# Antibody variants against a trigger factor C-terminal domain protein

The target is a trigger factor C-terminal domain-containing protein from a marine sediment metagenome.

Target sequence: MTLIVNGEKIEDSIIQQEAERLRPSYEQAFKDMDPKEREAQLLDWSRENVIERVLINQEAKKNDDPIPEAPRARPESSCESSAH

Starting antibody Fv, numbered sequentially along each chain: VH: EVQLQQSGAELVKPGASVKLSCKASGYNFLTSYMYWVKQRPGQGPEWIGEIVPIFDERKFNEKFKSKATLTVDKSSSTAYIQLSSLTSEDSAVYYCSSGPRPGGPYRGMEYWGQGTTLTVSS VL: DVVMTQTPKFLLVSAGDRVTITCKASQSVYKRLAWYQQKPGQSPKLLIYYTDKRHTGVPDRFTGSGYGTDFTFTISAVQAEDLAVYFCQQYLGSPYTFGGGTKLEIK

Backbone model:
């Protein structure tokens, strides 16, 4: 399912990156849960975290243009840059 | 039945520290946000911060970052707030609140404890 | 921090009246907006989350609407049991912030 936030398409790789950040703690805590159910829960949480981050970044762009820095030339998976 | 049971009222002297507790039952404590809120009489609530037990992740309102320490005991499903260097400005009702995850649109601060009254008096 | 400006601060109404409370956010919080009821001597109770979704067990007379910065909470026909302070709250960005509250009294 394609995730779209205020018209901005979010690449699945961004959601997967968040899931990999959360996975060690989640899988350790729920070793005995059905793996499909556990994966679905992890992705649901990861999707919500990405939605929140994208929404915050979109609003930050409206209110305060970034100070001129090196041009961004890479995908929006970097944790140190504004997402688009 | 979801329940957040908070510890009893505290009367303490300025300069002391206090640790308040919030015991959760009836839902999955690990996969939830646990929030702490301060409310002075006749005022709206103030969000202190959050802890996510399963990830051991915290966020704070900057106003409270040096005042409050948030911890959990996973085995007893209990959250704690420690308030340090108490002054009369810290006198308030303190609430815990919880927002379970995962499951659809996030509901935020869905469940609330009954509150703990803290009085800081000479 | 996102400032939530809630109006009015006080309402005195009769049973059966329609009540409207508004909240204005200093920046967009999209749909991450909740409404709470706090009865005298009690903790807050979630009524509405995600702008317009009623929490389980909340009567149909309570509704919410809005988007972005402008939000409205309505009680279609006030009952005596609705005597409370009502708060809006944004939960998009840290710190989460509440409106100043609306005290509802019934004649």
């Amino acid at each position: 399912m394609t995730l779209i936030v205020n018209g901005e398409k979010i690449e699945d790789s961004i959601i997967q990156q968040e899931a990999e950040r959360l996975r060690p703690s989640y899988e350790q805590a729920f070793k005995d849960m059905d793996p499909k159910e556990r994966e679905a829960q992890l992705l649901d949480w990861s999707r919500e975290n990405v939605i929140e981050r994208v929404l915050i970044n979109q609003e930050a762009k409206k209110n305060d243009d970034p100070i001129p820095e090196a041009p961004r030339a890479r995908p929006e998976s970097s944790c140190e840059s504004s997402a688009h | 039945e979801v329940q957040l049971q908070q510890s009893g009222a505290e009367l303490v002297k300025p300069g002391a520290s206090v640790k308040l507790s919030c015991k959760a039952s009836g839902y999955n404590f690990l996969t939830s946000y646990m929030y702490w809120v301060k409310q002075r009489p006749g005022q709206g609530p103030e969000w202190i911060g959050e802890i996510v037990p399963i990830f051991d992740e915290r966020k704070f309102n900057e106003k409270f970052k040096s005042k409050a320490t948030l911890t959990v005991d996973k085995s007893s499903s209990t959250a704690y707030i420690q308030l340090s260097s108490l002054t009369s400005e810290d006198s308030a009702v303190y609430y815990c609140s919880s927002g379970p995850r995962p499951g659809g649109p996030y509901r935020g601060m869905e469940y609330w404890g009954q509150g703990t009254t803290l009085t800081v008096s000479s | 921090d996102v400032v939530m400006t809630q109006t009015p601060k006080f309402l005195l109404v009769s049973a059966g009246d329609r009540v409207t409370i508004t909240c204005k956010a200093s920046q967009s919080v999209y749909k991450r907006l909740a409404w709470y009821q706090q009865k005298p001597g009690q903790s807050p109770k979630l009524l509405i989350y995600y702008t317009d979704k009623r929490h389980t067990g909340v009567p149909d007379r309570f509704t919410g609407s809005g988007y972005g910065t402008d939000f409205t909470f309505t009680i279609s026909a006030v009952q005596a049991e609705d005597l409370a302070v009502y708060f809006c709250q944004q939960y998009l960005g840290s710190p989460y912030t509440f409106g100043g509250g609306t005290k509802l009294e019934i004649k």

All structures and binding outcomes here are computed predictions, and none has been tested experimentally.

## 1. Heavy F55M, heavy P102L and light L92F

Heavy F55M, heavy P102L and light L92F together give a large predicted loss against the starting design, our first baseline. In that design, heavy F55 in CDR-H2 rests against target L22, S25, Y26 and W45. Heavy P102 in CDR-H3 meets target Q41 and D44, and light L92 in CDR-L3 meets target L55 and I56.

The variant has no reliable pose, so its new contacts are unknown. Losing a flat ring, loosening a loop or crowding a hydrophobic patch could each be responsible.

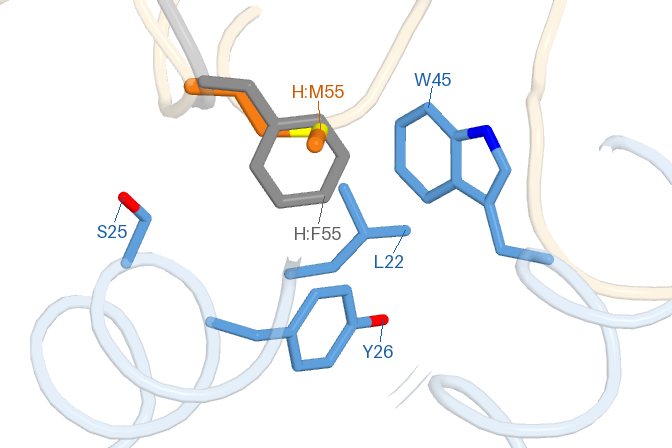
Heavy F55M overlaid on the baseline pose near target L22, S25, Y26 and W45, with the old side chain gray, the new one orange and target residues blue. In every panel, a dashed line is a polar contact in that particular model; the text counts only contacts that most of the models share.

## 2. Heavy E57N and P102V

With heavy E57N and P102V, the antibody is expected to be a much weaker binder. Heavy E57 in CDR-H2 forms a salt bridge with target R21, which neutral asparagine cannot reproduce. Valine at heavy 102 also lacks proline's restraint on the backbone. Either might matter, but the variant cannot be placed with confidence.

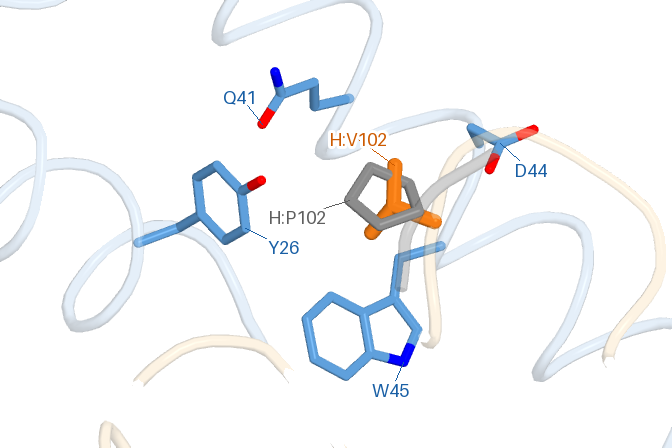
Heavy P102V overlaid on the baseline pose near target Y26, Q41, D44 and W45.

## 3. Heavy T31Y and light Y30D

The pair heavy T31Y and light Y30D is predicted to bind far worse. Heavy T31 in CDR-H1 sits against target Y26, F30 and W45, where tyrosine may be too large. Light Y30 in CDR-L1 touches target N6 and L55, and aspartate would bring negative charge to an already acidic region. No dependable pose emerges to test either idea.

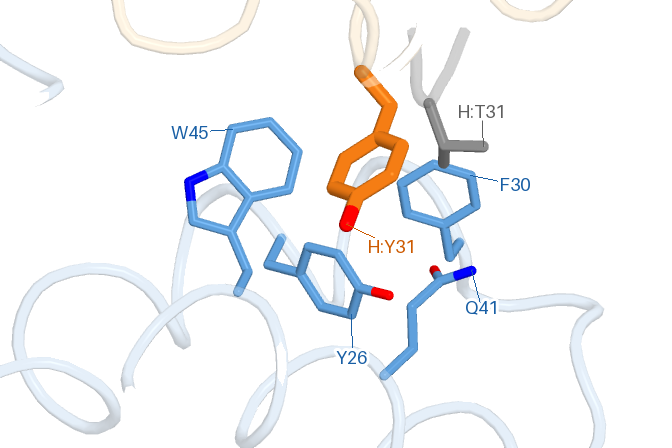
Heavy T31Y with target Y26, F30, Q41 and W45.

## 4. Heavy I54V and light G93F

Combining heavy I54V with light G93F brings a predicted gain. Heavy I54 in CDR-H2 contacts target S25, Y26, A29, F30 and W45, whereas the shorter valine keeps only Y26. Light G93 in CDR-L3 hardly reaches target I56, but phenylalanine lies against both I56 and E59, plausibly burying more nonpolar surface.

Elsewhere, heavy L30 meets target F30 and heavy K59 forms a salt bridge with target E52, while the hydrogen bond from heavy Y33 to target W45 disappears. Neither change can take sole credit, and both enter the baseline.

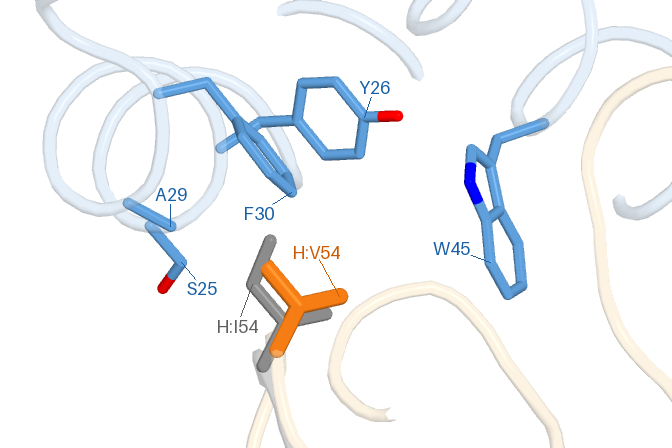
Heavy I54V with target S25, Y26, A29, F30 and W45.

## 5. Heavy T31L, heavy F55M and light F93Y

A large predicted loss follows heavy T31L, heavy F55M and light F93Y. Leucine adds bulk beside target Y26 and F30, methionine removes the ring beside target W45, and tyrosine adds a hydroxyl near target I56 and E59. The pose is too uncertain to interpret. F55M also appears in variant 1, which casts suspicion on it without isolating it.

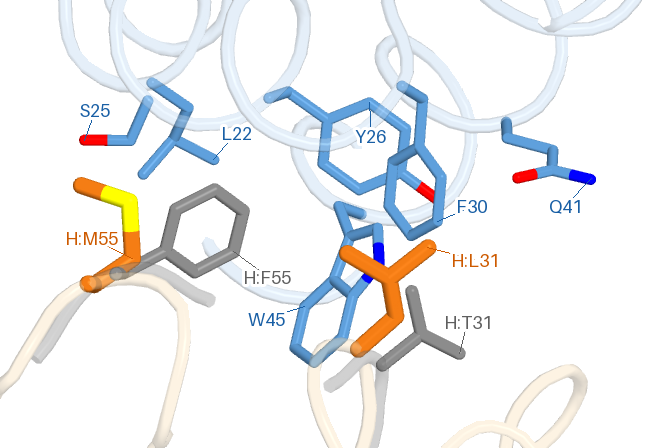
Heavy F55M and T31L overlaid on the baseline pose near target L22, Y26, F30 and W45.

## 6. Heavy V54Y

Heavy V54Y alone is predicted to bind much worse. Valine fits against Y26 on a target helix, while the tyrosine variant finds no trustworthy pose. Since both valine and isoleucine support a modelled complex, the likely explanation is that this position has room for a compact branched side chain but not a long aromatic one.

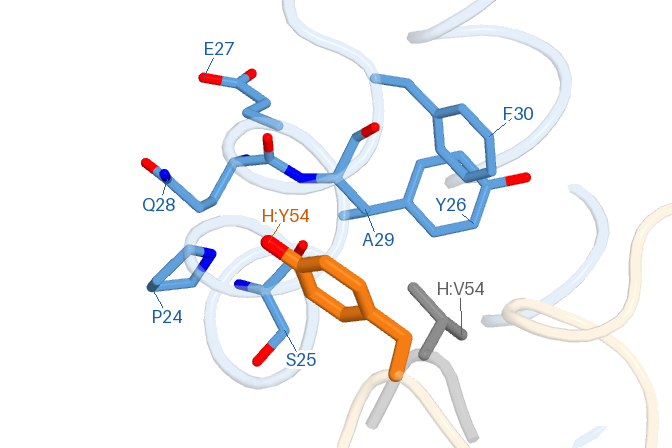
Heavy V54Y overlaid on the baseline pose near target S25, Y26, A29 and F30.

## 7. Heavy R101Q

Heavy R101Q is expected to make a far weaker binder. This CDR-H3 arginine forms a salt bridge with target D44, hydrogen-bonds to its backbone, and lies along target W45 and E48. Glutamine retains only the W45 contact. The pose shifts, and heavy P102 leaves target Q41 and D44.

Because the change stands alone, it is good evidence that arginine anchors the loop, probably through its reach and positive charge against this acidic helix.

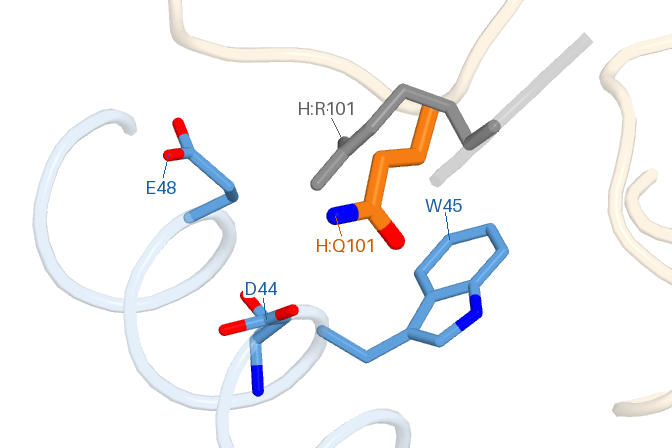
Heavy R101Q with target D44, W45 and E48.

## 8. Heavy Y33N and V52L

For heavy Y33N with V52L, the predicted loss is large. Heavy Y33 in CDR-H1 and V52 in CDR-H2 both press against target W45. Asparagine offers less surface to the tryptophan ring, and leucine is longer and differently branched than valine. Disturbing the fit around W45 is a plausible cause, though no credible pose is available to confirm it.

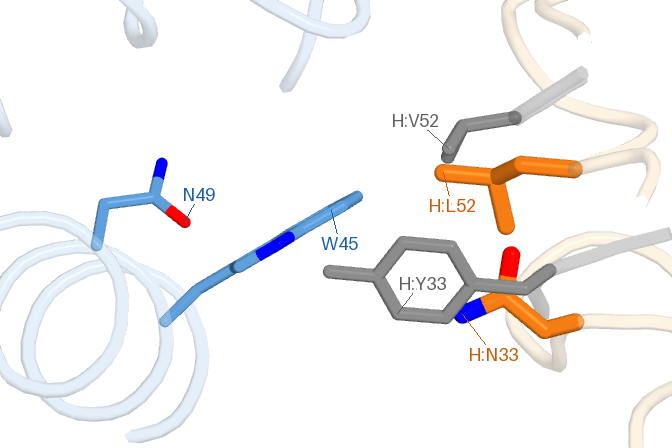
Heavy V52L and Y33N with target W45 and N49.

## 9. Heavy V54I, light Y91F and light F93W

The variant carrying heavy V54I, light Y91F and light F93W is predicted to bind worse. Isoleucine regains contact with target S25, A29 and F30. Light 91 only grazes target E52 with either ring, and tryptophan at light 93 keeps the contacts with target I56 and E59.

Light Q27 and S28 lose their hold on target E59, although light Y30 gains a hydrogen bond to it. This rearrangement may contribute, but the contacts give no clear cause. Touching more target residues at heavy 54 does not guarantee a better design.

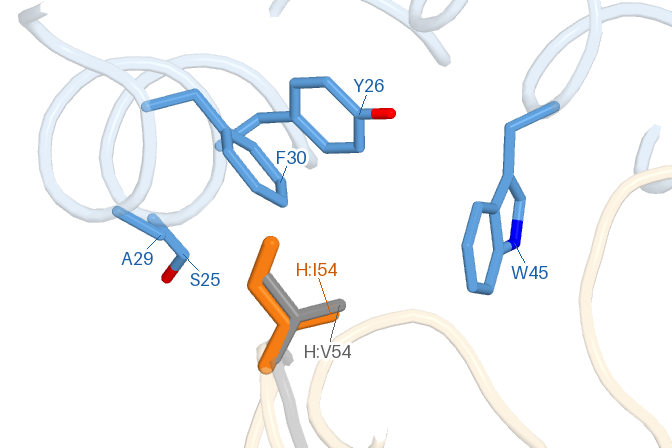
Heavy V54I with target S25, Y26, A29, F30 and W45.

## 10. Heavy L30Y and light F93G

Heavy L30Y plus light F93G yields a predicted loss. Tyrosine at heavy 30 touches target F30, just as leucine does. Glycine at light 93 gives up the packing against target I56 and E59, and light L92 and Y96 lose their contacts with target E52. This fits a useful role for light F93, although the heavy change could share the blame.

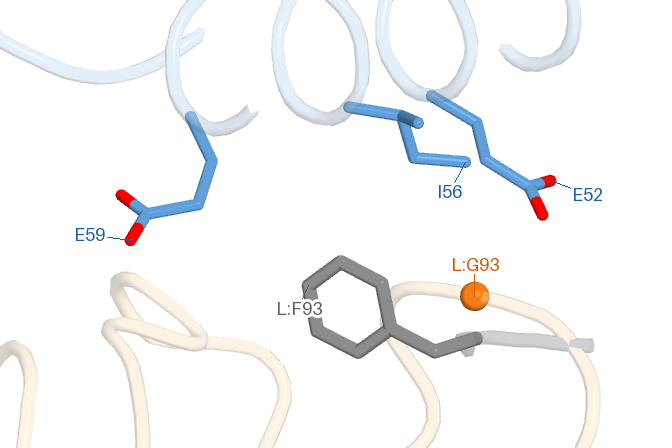
Light F93G with target E52, I56 and E59.

## 11. Heavy G103P

With heavy G103P, the antibody is expected to be a stronger binder. Both glycine and proline merely brush target D44. Light R32 gains contact with target L55, while a few contacts vanish, including heavy F55 with target S25.

These differences do not explain the result. Proline restricts the backbone, so it may hold CDR-H3 in a shape suited to the target helix. This variant becomes the baseline.

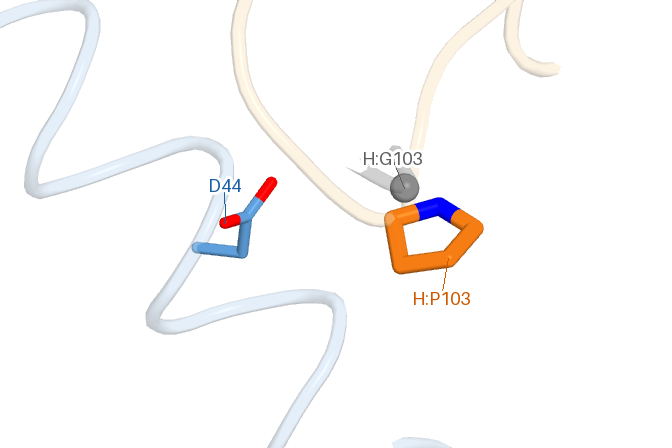
Heavy G103P with target D44.

## 12. Heavy E57D and K59Y

Together, heavy E57D and K59Y are predicted to bind far worse. In the baseline, these CDR-H2 residues form salt bridges with target R21 and E52, respectively. In the variant's shifted pose, aspartate pairs with target R74 and tyrosine meets target R72, while heavy R101 loses its salt bridge with target D44.

Shortening the acid and removing the positive charge may unsettle the original alignment, and the new partners apparently do not compensate.

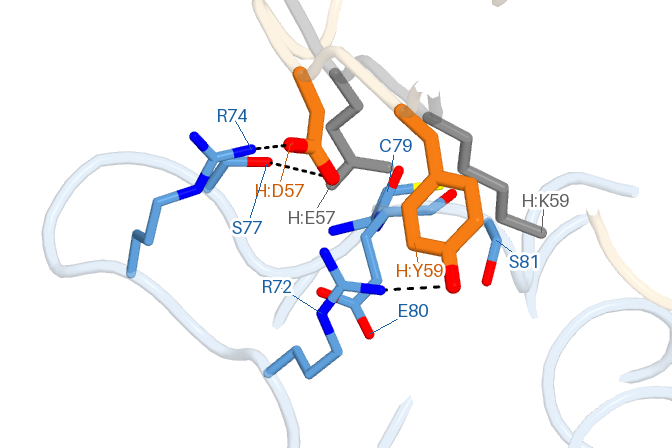
Heavy K59Y and E57D with target R72, R74 and nearby residues.

## 13. Heavy T31P, Y106G and G108A

Heavy T31P, Y106G and G108A produce a predicted gain. Proline keeps threonine's contacts with target Y26 and F30. Heavy 106 and 108, in CDR-H3, have no lasting target contact before or after.

Nearby, heavy R101 now meets target Q41, heavy P102 meets target E48, and heavy P103 settles against target D44. The salt bridge from heavy K59 to target E52 is lost, so it seems dispensable here. The benefit may come from loop shape, but it cannot be assigned to one change. All three join the baseline.

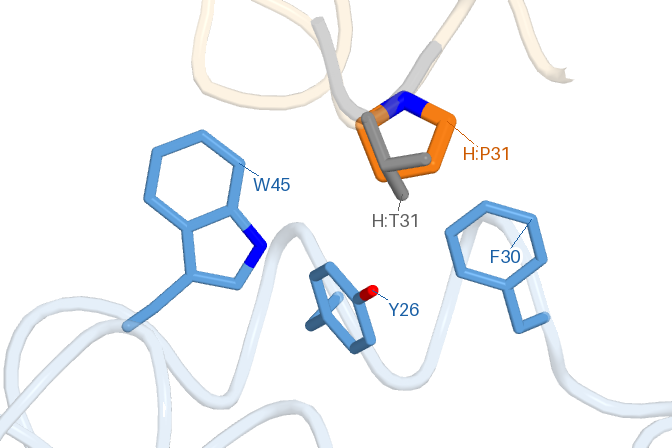
Heavy T31P with target Y26, F30 and W45.

## 14. Heavy P102G, light S28W and light Y30G

Introducing heavy P102G, light S28W and light Y30G leads to a large predicted loss. Heavy P102 lies against target D44, W45 and E48, while light Y30 touches target L55 and hydrogen-bonds to the backbone of target E59. Neither glycine holds a steady contact.

Tryptophan at light 28 reaches target L55, E59 and R72, but the backbone hydrogen bond from light S28 to target E59 is gone and the pose moves. The new ring seems unable to offset what is removed.

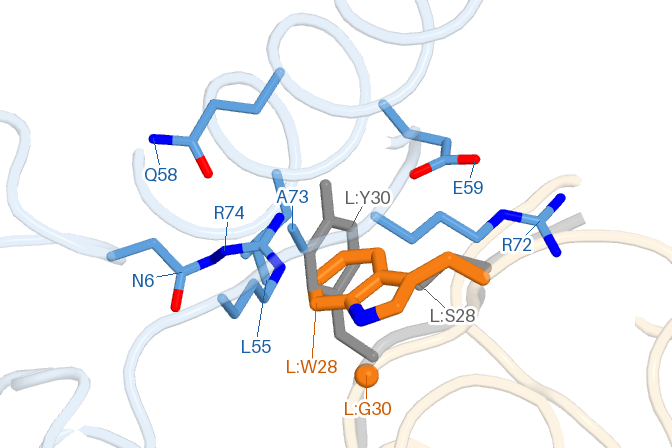
Light Y30G and S28W with target N6, L55, E59 and R72.

## 15. Heavy P31I and F55H

The combination of heavy P31I and F55H is expected to be a much weaker binder. Isoleucine keeps target Y26 and F30 and adds W45. The more polar histidine stays near target L22 and Y26 and gains S25, but loses W45.

The pose shifts, breaking the salt bridge between heavy R101 and target D44 and pulling heavy P102 away from target D44 and W45. Changes around this aromatic patch therefore seem able to dislodge CDR-H3.

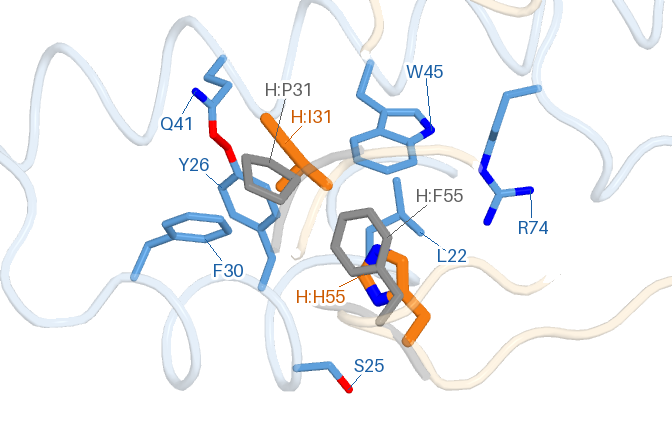
Heavy F55H and P31I with target L22, Y26, F30 and W45.

## The resulting design

Variant 13 is the best overall. It carries heavy T31P, I54V, G103P, Y106G and G108A with light G93F, has a confidently modelled interface, and is predicted to bind far better than the starting design.

Final sequence: VH: EVQLQQSGAELVKPGASVKLSCKASGYNFLPSYMYWVKQRPGQGPEWIGEIVPVFDERKFNEKFKSKATLTVDKSSSTAYIQLSSLTSEDSAVYYCSSGPRPPGPGRAMEYWGQGTTLTVSS VL: DVVMTQTPKFLLVSAGDRVTITCKASQSVYKRLAWYQQKPGQSPKLLIYYTDKRHTGVPDRFTGSGYGTDFTFTISAVQAEDLAVYFCQQYLFSPYTFGGGTKLEIK

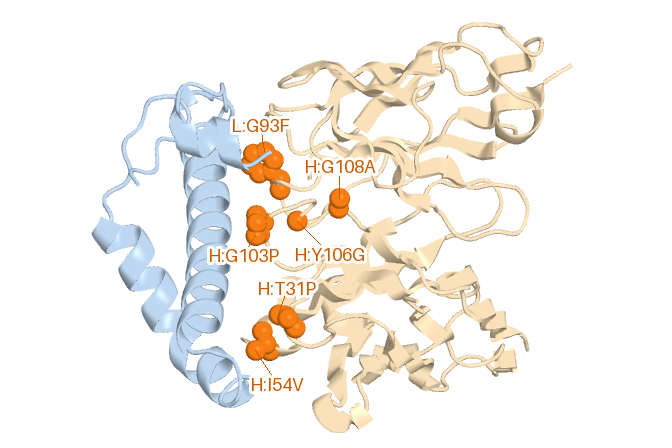
The whole final complex, with the target pale blue, the binder pale orange and side chains that differ from the start as orange spheres.

## What this target wants from a binder

The predictions favor close nonpolar packing around target L22, Y26, F30 and W45. Heavy Y33 and F55 supply rings, heavy L30 and V52 supply aliphatic surface, and heavy P31 and V54 stay compact. Avoid tyrosine at heavy 54. Larger residues at heavy 31 and replacements for heavy F55 also look risky, though they were only tried in combinations.

They also favor complementary charges: heavy R101 against target D44, heavy R107 against target E52, light R32 against target E48 and E52, and heavy E57 against target R21. The evidence is most direct for heavy R101, where glutamine is a poor substitute. Prolines at heavy 102 and 103 are preferred beside it, probably because they steady the loop.

Around target L55, I56 and E59, the favored arrangement uses the hydrophobic side chains of light Y30, L92 and F93, with hydrogen bonds from light S28 and Y30 to target E59. Avoid stripping light 30 or 93 to glycine, and be wary of added contacts that pull CDR-H3 away from target D44.